# A minibinder on the surface of an aspartyl protease

The binder covered a surface made of short strands and the loops between them, on an aspartyl protease from the TACK group of archaea. This surface ran from the target's N-terminal strand, past the aspartate of its Asp-Ser-Gly motif, to a largely hydrophobic hairpin and the C-terminal end of the sequence. All structures here were computed, and every reported effect on binding came from calculation rather than experiment.

Target sequence: MGIVYIEGLVKWGEKEEKVRFLVDSGATYTVLQRNVWERLGLTPKRTVELVLADGSTISRQLSETMIELPPYGQHYSPVILGK

Starting binder, 94 residues: MSELEKLMKIEKVMAREFLKLTKGRDIDFSIAIGEDEYEDKRGYLFIVAFKKKGKKELNAALFFTPKEIDEYAENEEKLVELLDKFYKNVEKRL

The binder met the target with its first and third helices, its strands and their connecting loops. At each step, one or more replacements were made in the best design so far, and the variant was compared with that design. Replacements always refer to the binder, and the target's residues are marked as such.

## Loops and edges of the binder's sheet

Step 1 was E57F, in a loop where the glutamate lay against target T28 and hydrogen-bonded to it. After E57F, the predicted affinity was about the same, and the replacement was not kept. The phenylalanine still touched T28 but could not form the hydrogen bond, and binder I33 lost contact with target I3. The bond was probably worth little, as is common where water can take its place.

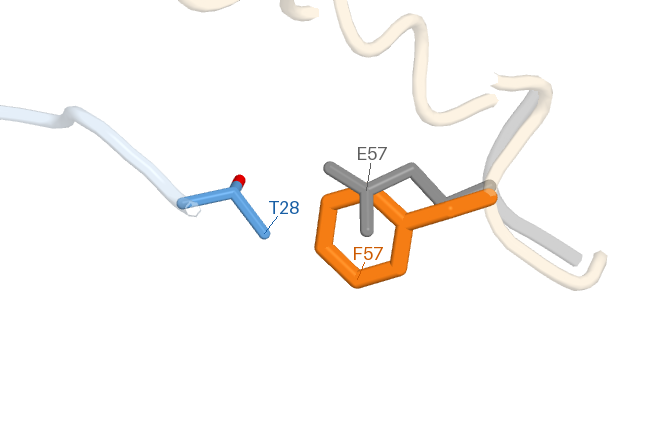
E57F beside target T28, with the old side chain in gray, the new one in orange and the target's residues in blue. Throughout, dashed lines are the polar contacts of just the one model drawn; the description keeps to bonds found in a majority of the models.

Step 2, L62H, changed a leucine in the third strand that only grazed target A53. The binder bearing L62H was predicted to stick about as well as the best design so far, and was set aside. The histidine found no lasting partner on the target. With so little contact to begin with, there was presumably little to lose.

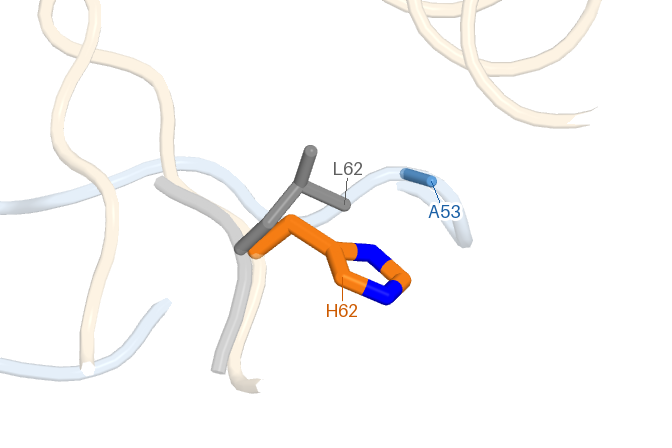
L62H and target A53.

Step 3 was Y38H, at a loop tyrosine that rested on target L52 and I58. The calculation left binding essentially unaffected, so the tyrosine stayed. The smaller, more polar histidine merely brushed L52, I58 and R60 of the target. This suggested that close aromatic cover of the hydrophobic patch contributed little.

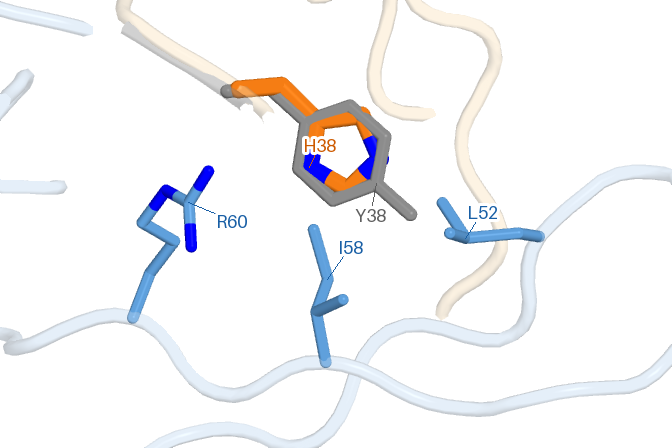
Y38H with target L52, I58 and R60.

Step 4, E57K, returned to the glutamate that touched and hydrogen-bonded to target T28. Under this variant, the modelled interaction hardly changed, and E57 remained. The lysine also hydrogen-bonded to T28, which is plausible because threonine can both donate and accept such bonds. An acid, a base and an aromatic ring had fared alike, so the position appeared permissive.

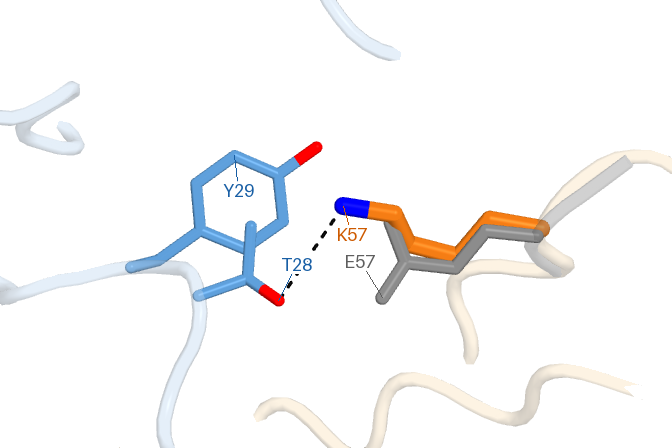
E57K next to target T28 and Y29.

## The helices and the target's strands

Step 5 was E11D, in the first helix, where the glutamate touched target I3 and hydrogen-bonded to its backbone. After E11D, the computed affinity was much the same, and the variant was dropped. The shorter aspartate kept the contact with I3, lost the hydrogen bond and placed its negative charge near target D24. Exchanging one acid for another apparently made little net difference.

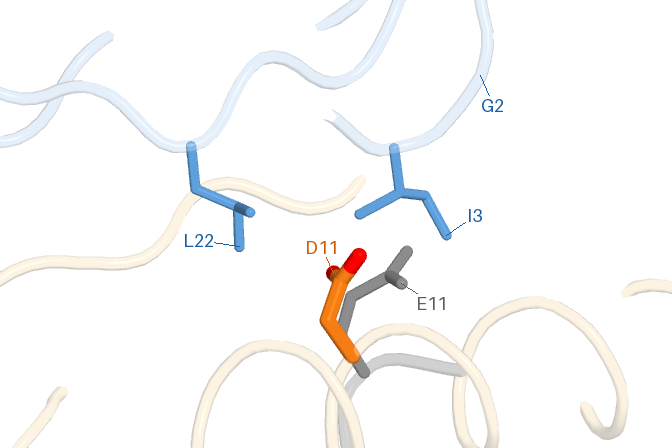
E11D among target G2, I3 and L22.

In step 6, R93M replaced an arginine of the third helix that lay along target V51 and hydrogen-bonded to the backbone of target G55. This binder was expected to hold on about as well as the best design so far, and was not adopted. Methionine preserved the contact with V51 without the hydrogen bond, while binder N59 and A60 lost contacts with target Y29 and V51, respectively. Its flexible, nonpolar chain probably stood in for the aliphatic stem of arginine.

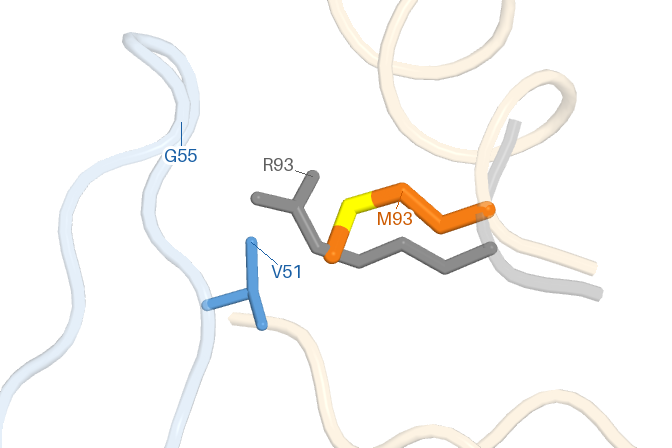
R93M with target V51 and G55.

Step 7, E11S, again replaced the glutamate that touched target I3 and bonded to its backbone. The prediction was improved binding, and this variant became the best design so far. Serine still touched I3, though without the hydrogen bond. Binder I33 gave up its own contact with I3 and gained a backbone-to-backbone hydrogen bond with target L22, and binder N59 lost touch with target Y29.

Since shortening the side chain to aspartate had not helped, removing negative charge near target D24 was the likelier cause. A small, neutral residue may have let the binder's first strand pair more fully with the target.

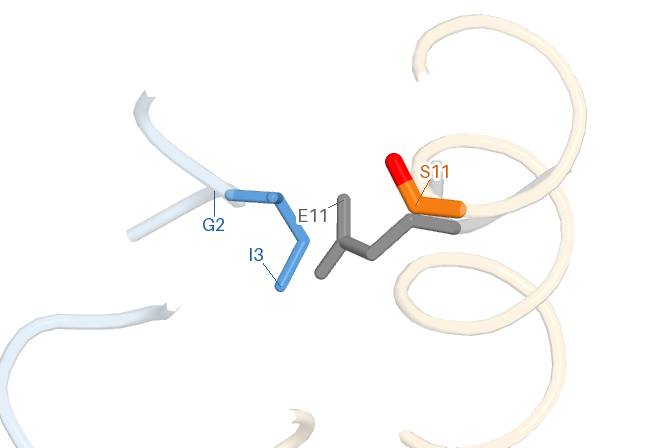
E11S beside target G2 and I3.

## The first strand and the loop after it

Step 8 was D36Y. This loop aspartate formed a salt bridge with target R60 and a hydrogen bond to the backbone of target K83. Under D36Y, the interaction was predicted to be strongly disfavored, and the variant was rejected. The model could no longer place the binder reliably, so no new contacts could be described. Tyrosine cannot form the salt bridge and needs much more room, and either problem might have dislodged the loop.

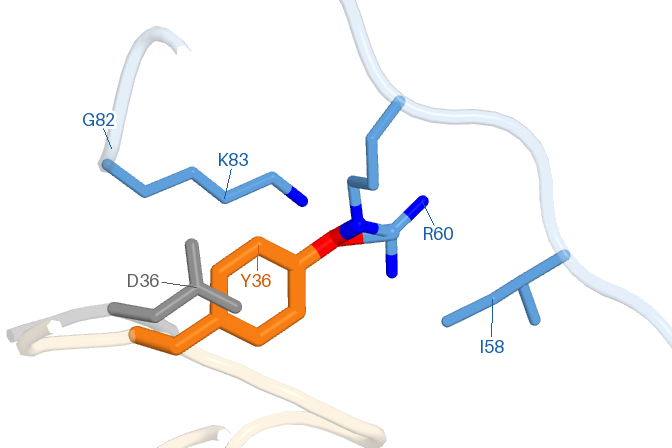
D36Y with target I58, R60, G82 and K83.

Step 9 combined S30M/A60N/F86L. Before the change, S30 in the first strand touched target A27, A60 in the third strand touched target V51, and F86 in the third helix touched target A53. After these replacements, the predicted affinity was lower, and none was kept.

M30 reached target Y29 as well as A27, but N60 only skimmed target L50 and V51, and L86 only skimmed A53. Binder M8 and A32 gained contacts with target Y5 and Y29, respectively, while the first helix lost contacts with target L22 and I3. Looser packing against the hydrophobic hairpin may have been costly, although no single replacement could be blamed.

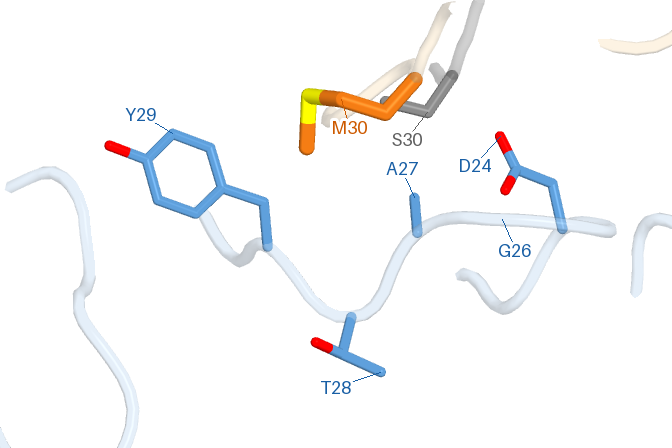
S30M with target D24, G26, A27, T28 and Y29.

Step 10 was G34N/E35R/N59D. In the first strand, G34 had slight contact with target V31, and E35 lay against target Q33. In the third, N59 touched target V48 and paired its backbone with target V51. The binder bearing all three was predicted to stick less well than the best design so far, and was discarded.

N34 touched V31 and hydrogen-bonded to its backbone, and R35 stayed against Q33. D59 kept the contacts of asparagine and added a hydrogen bond and packing with target Y29, while binder D36 reached target G82. These gains did not explain the decline. Strain from replacing glycine or the altered charges could have contributed, but the replacements were not tested separately.

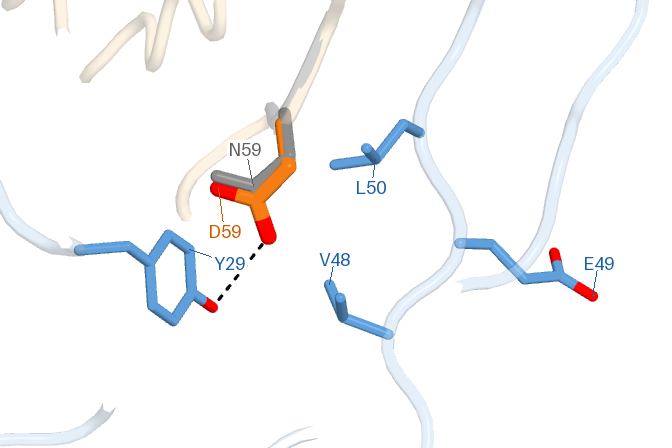
N59D with target Y29, V48, E49 and L50.

## The start of the first helix

Step 11, L4P, replaced a leucine that nestled against target Y5 and L22. In the calculation, binding was about unchanged, and the proline was not retained. It touched Y5 alone. Binder M8 gained contacts with target V4 and Y5, whereas binder L7 lost target L22, and binder I31 lost both its contact with target I3 and its backbone bond to target D24. Proline is often tolerated in the first turn of a helix, and these shifts may have balanced out.

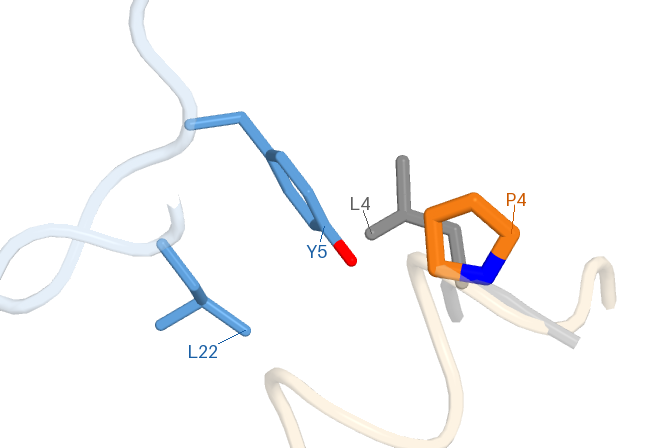
L4P beside target Y5 and L22.

Step 12 was L4E, at the same leucine against target Y5 and L22. Under L4E, the modelled interaction was favored, and the variant, now carrying L4E/E11S, became the best design so far. Glutamate kept the contact with Y5 and formed a salt bridge with target R20. Binder M8 gained target Y5, binder S30 bonded to the backbone of target T28, and binder N59 regained target Y29, while some binder contacts with target I3 and L22 disappeared.

Proline had also given up L22, with no predicted benefit. The new charge pair was therefore the most plausible source of the gain.

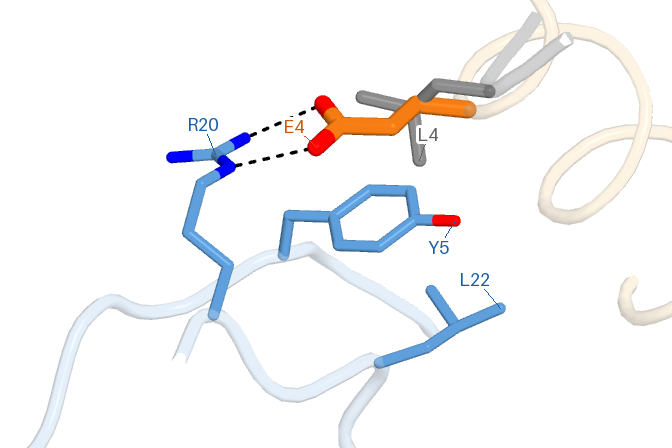
L4E with target Y5, R20 and L22.

## Around the rim of the interface

Step 13, K55R, changed a loop lysine that had no persistent contact with the target. After K55R, the computed affinity was about the same, and the lysine stayed. Arginine made no persistent contact either, although binder M8 picked up target V4. A charge-preserving exchange away from the interface presumably had little to act on.

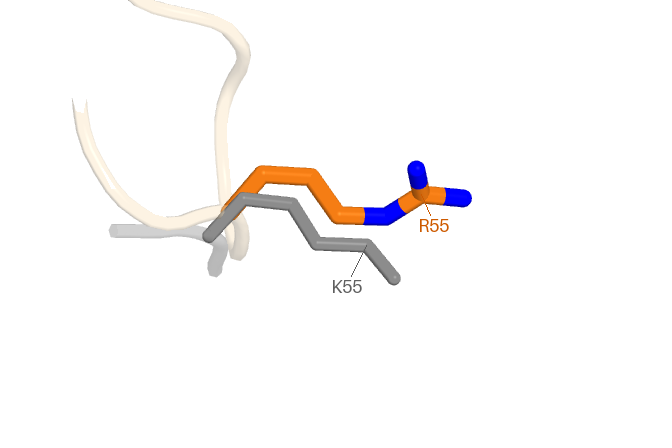
K55R, with no target residue near enough to be drawn.

Step 14 was F86N, at the phenylalanine resting on target A53. This binder was predicted to stick about as well as the best design so far, and was not carried forward. Asparagine kept the A53 contact and hydrogen-bonded to the backbone of target V51 and L52. Smaller shifts followed elsewhere, including a bond from binder E57 to target Y29 and the loss of contact between binder N59 and target V48. The new bonds may only have repaid the cost of stripping water from a polar group.

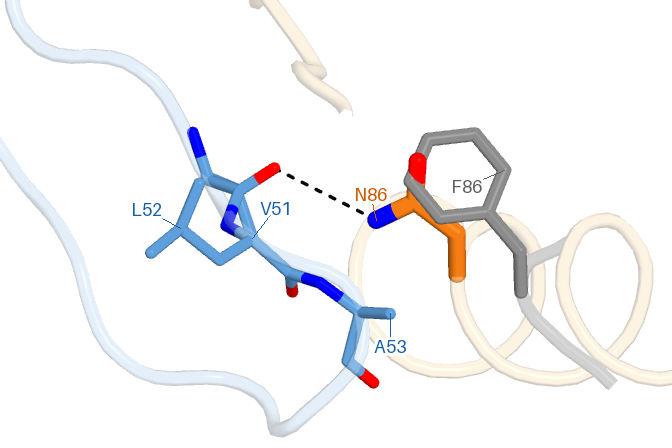
F86N with target V51, L52 and A53.

Step 15, A15V, enlarged a first-helix alanine that just reached target I3. Predicted binding was essentially unaffected, so alanine remained. Valine touched target M1 and I3, and binder M8 gained target I3 and V4. The extra packing may have been worth little near a chain end, or been offset by valine's weaker preference for helices.

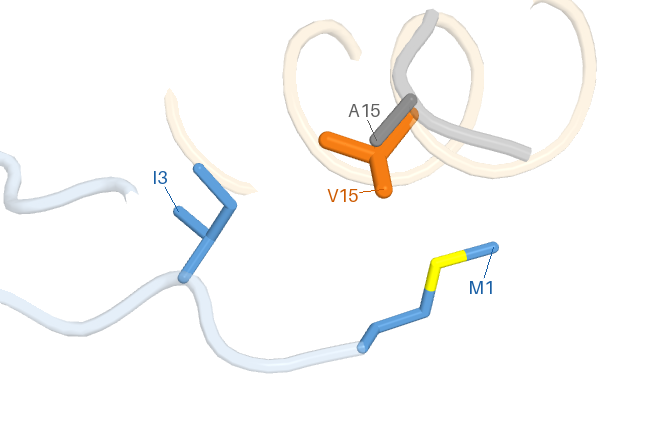
A15V next to target M1 and I3.

## The target's hairpin and chain ends

Step 16 combined E37T/I47T/F86H. Loop residue E37 touched target K83 and bonded through its own backbone to target R60. I47, in the second strand, lay against target L50 and I80, and F86 touched target A53. Under this variant, the interaction was predicted to be favored, and all three replacements entered the best design so far.

T37 kept the old contacts and added hydrogen bonds to the backbone of K83, from both its backbone and its side chain. T47 touched only I80. H86 lay against target L52 and A53 and bonded to the backbone of target V51. Binder M8 and I31 gained contacts with the target's N-terminal strand, while binder Y38, R42 and N59 lost theirs with target L52, K83 and Y29, respectively. Histidine's combination of a flat ring and polar atoms may have suited the hairpin, but this step could not apportion the credit.

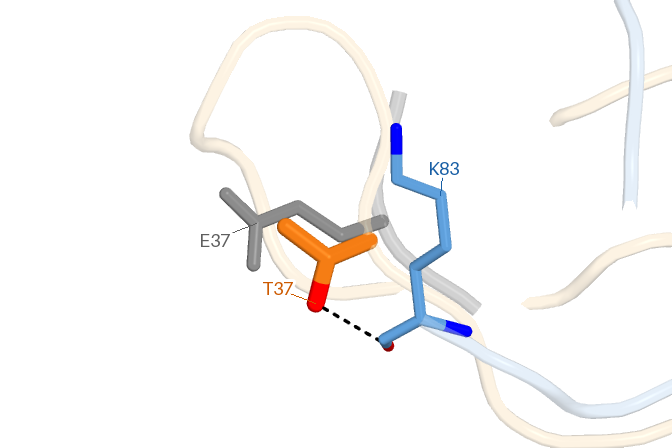
E37T beside target K83.

Step 17, T37E, restored glutamate in place of the threonine that bonded to target R60 and both touched and bonded to target K83. After T37E, the predicted affinity was about the same, so T37 stayed. Glutamate lost the side-chain bond to K83 but kept the backbone bonds and the packing. Binder R42 regained its bond to K83, and binder L82 lost target A53. Threonine thus seemed dispensable, which pointed to I47T, F86H or both as the source of the previous gain.

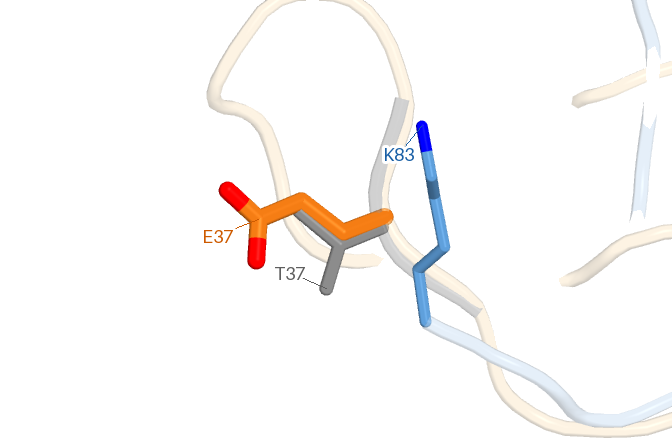
T37E beside target K83.

Step 18 was M8I/S11Y/A49T. In the first helix, M8 spread across target I3, V4, Y5 and L22, and S11 touched target I3, while A49 in the second strand grazed target T28. The binder bearing these replacements was predicted to stick less well than the best design so far, and was rejected.

I8 reached only Y5. Y11 touched I3 and target D24 and hydrogen-bonded to the latter, and T49 settled against T28. Binder E4 lost its backbone bond to Y5, and binder I31 lost its I3 contact and its backbone pairing with D24. The shorter reach of isoleucine or crowding by tyrosine may have disturbed this region, though neither was tested alone.

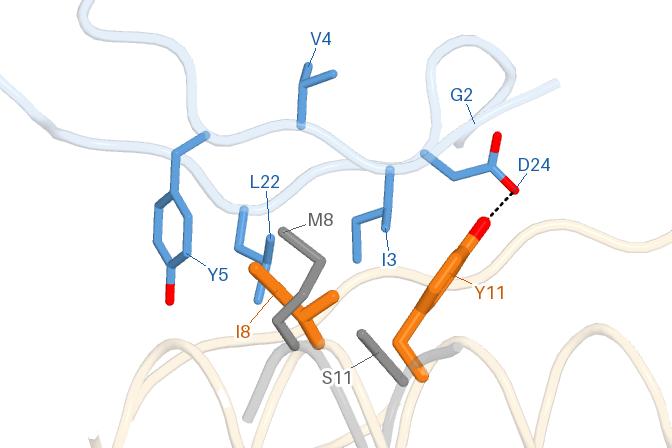
M8I/S11Y with target G2, I3, V4, Y5, L22 and D24.

## The interface as a whole

The best design overall came from step 16 and carried L4E/E11S/E37T/I47T/F86H. It was predicted to bind far better than the starting design, and its interface was modelled with confidence.

Final binder: MSEEEKLMKISKVMAREFLKLTKGRDIDFSIAIGEDTYEDKRGYLFTVAFKKKGKKELNAALFFTPKEIDEYAENEEKLVELLDKHYKNVEKRL

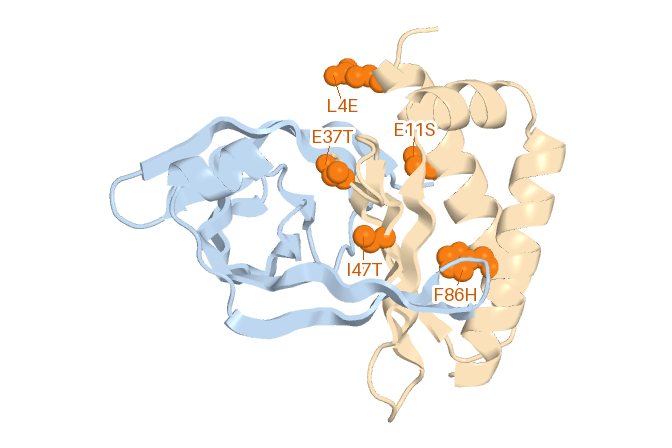
The whole final complex, with the target in pale blue, the binder in pale orange and the side chains that differ from the start as orange spheres.

The predictions favored a binder that paired backbone to backbone with the target, through I31 and I33 with target D24 and L22, and through N59 and A61 with target V51. In the first helix, they favored an acid at position 4 to meet target R20 and a small, neutral residue at position 11 beside target I3. A long, flexible hydrophobic side chain at position 8 covered the target's N-terminal strand, although its value was never isolated.

Across the interface, the predictions favored keeping binder D36 against target R60 and K83, where tyrosine caused the largest predicted loss. Threonine at binder position 47, by target I80, and histidine at 86, by target V51 to A53, were supported only as a pair. Binder positions 15, 37, 38, 55, 57, 62 and 93 tolerated the replacements tried.

The features to avoid, on these predictions, were a bulky uncharged residue at position 36, an acid at position 11 and, less certainly, a large ring at 11 or looser packing against the hairpin. Additional contacts alone were no assurance of better predicted binding.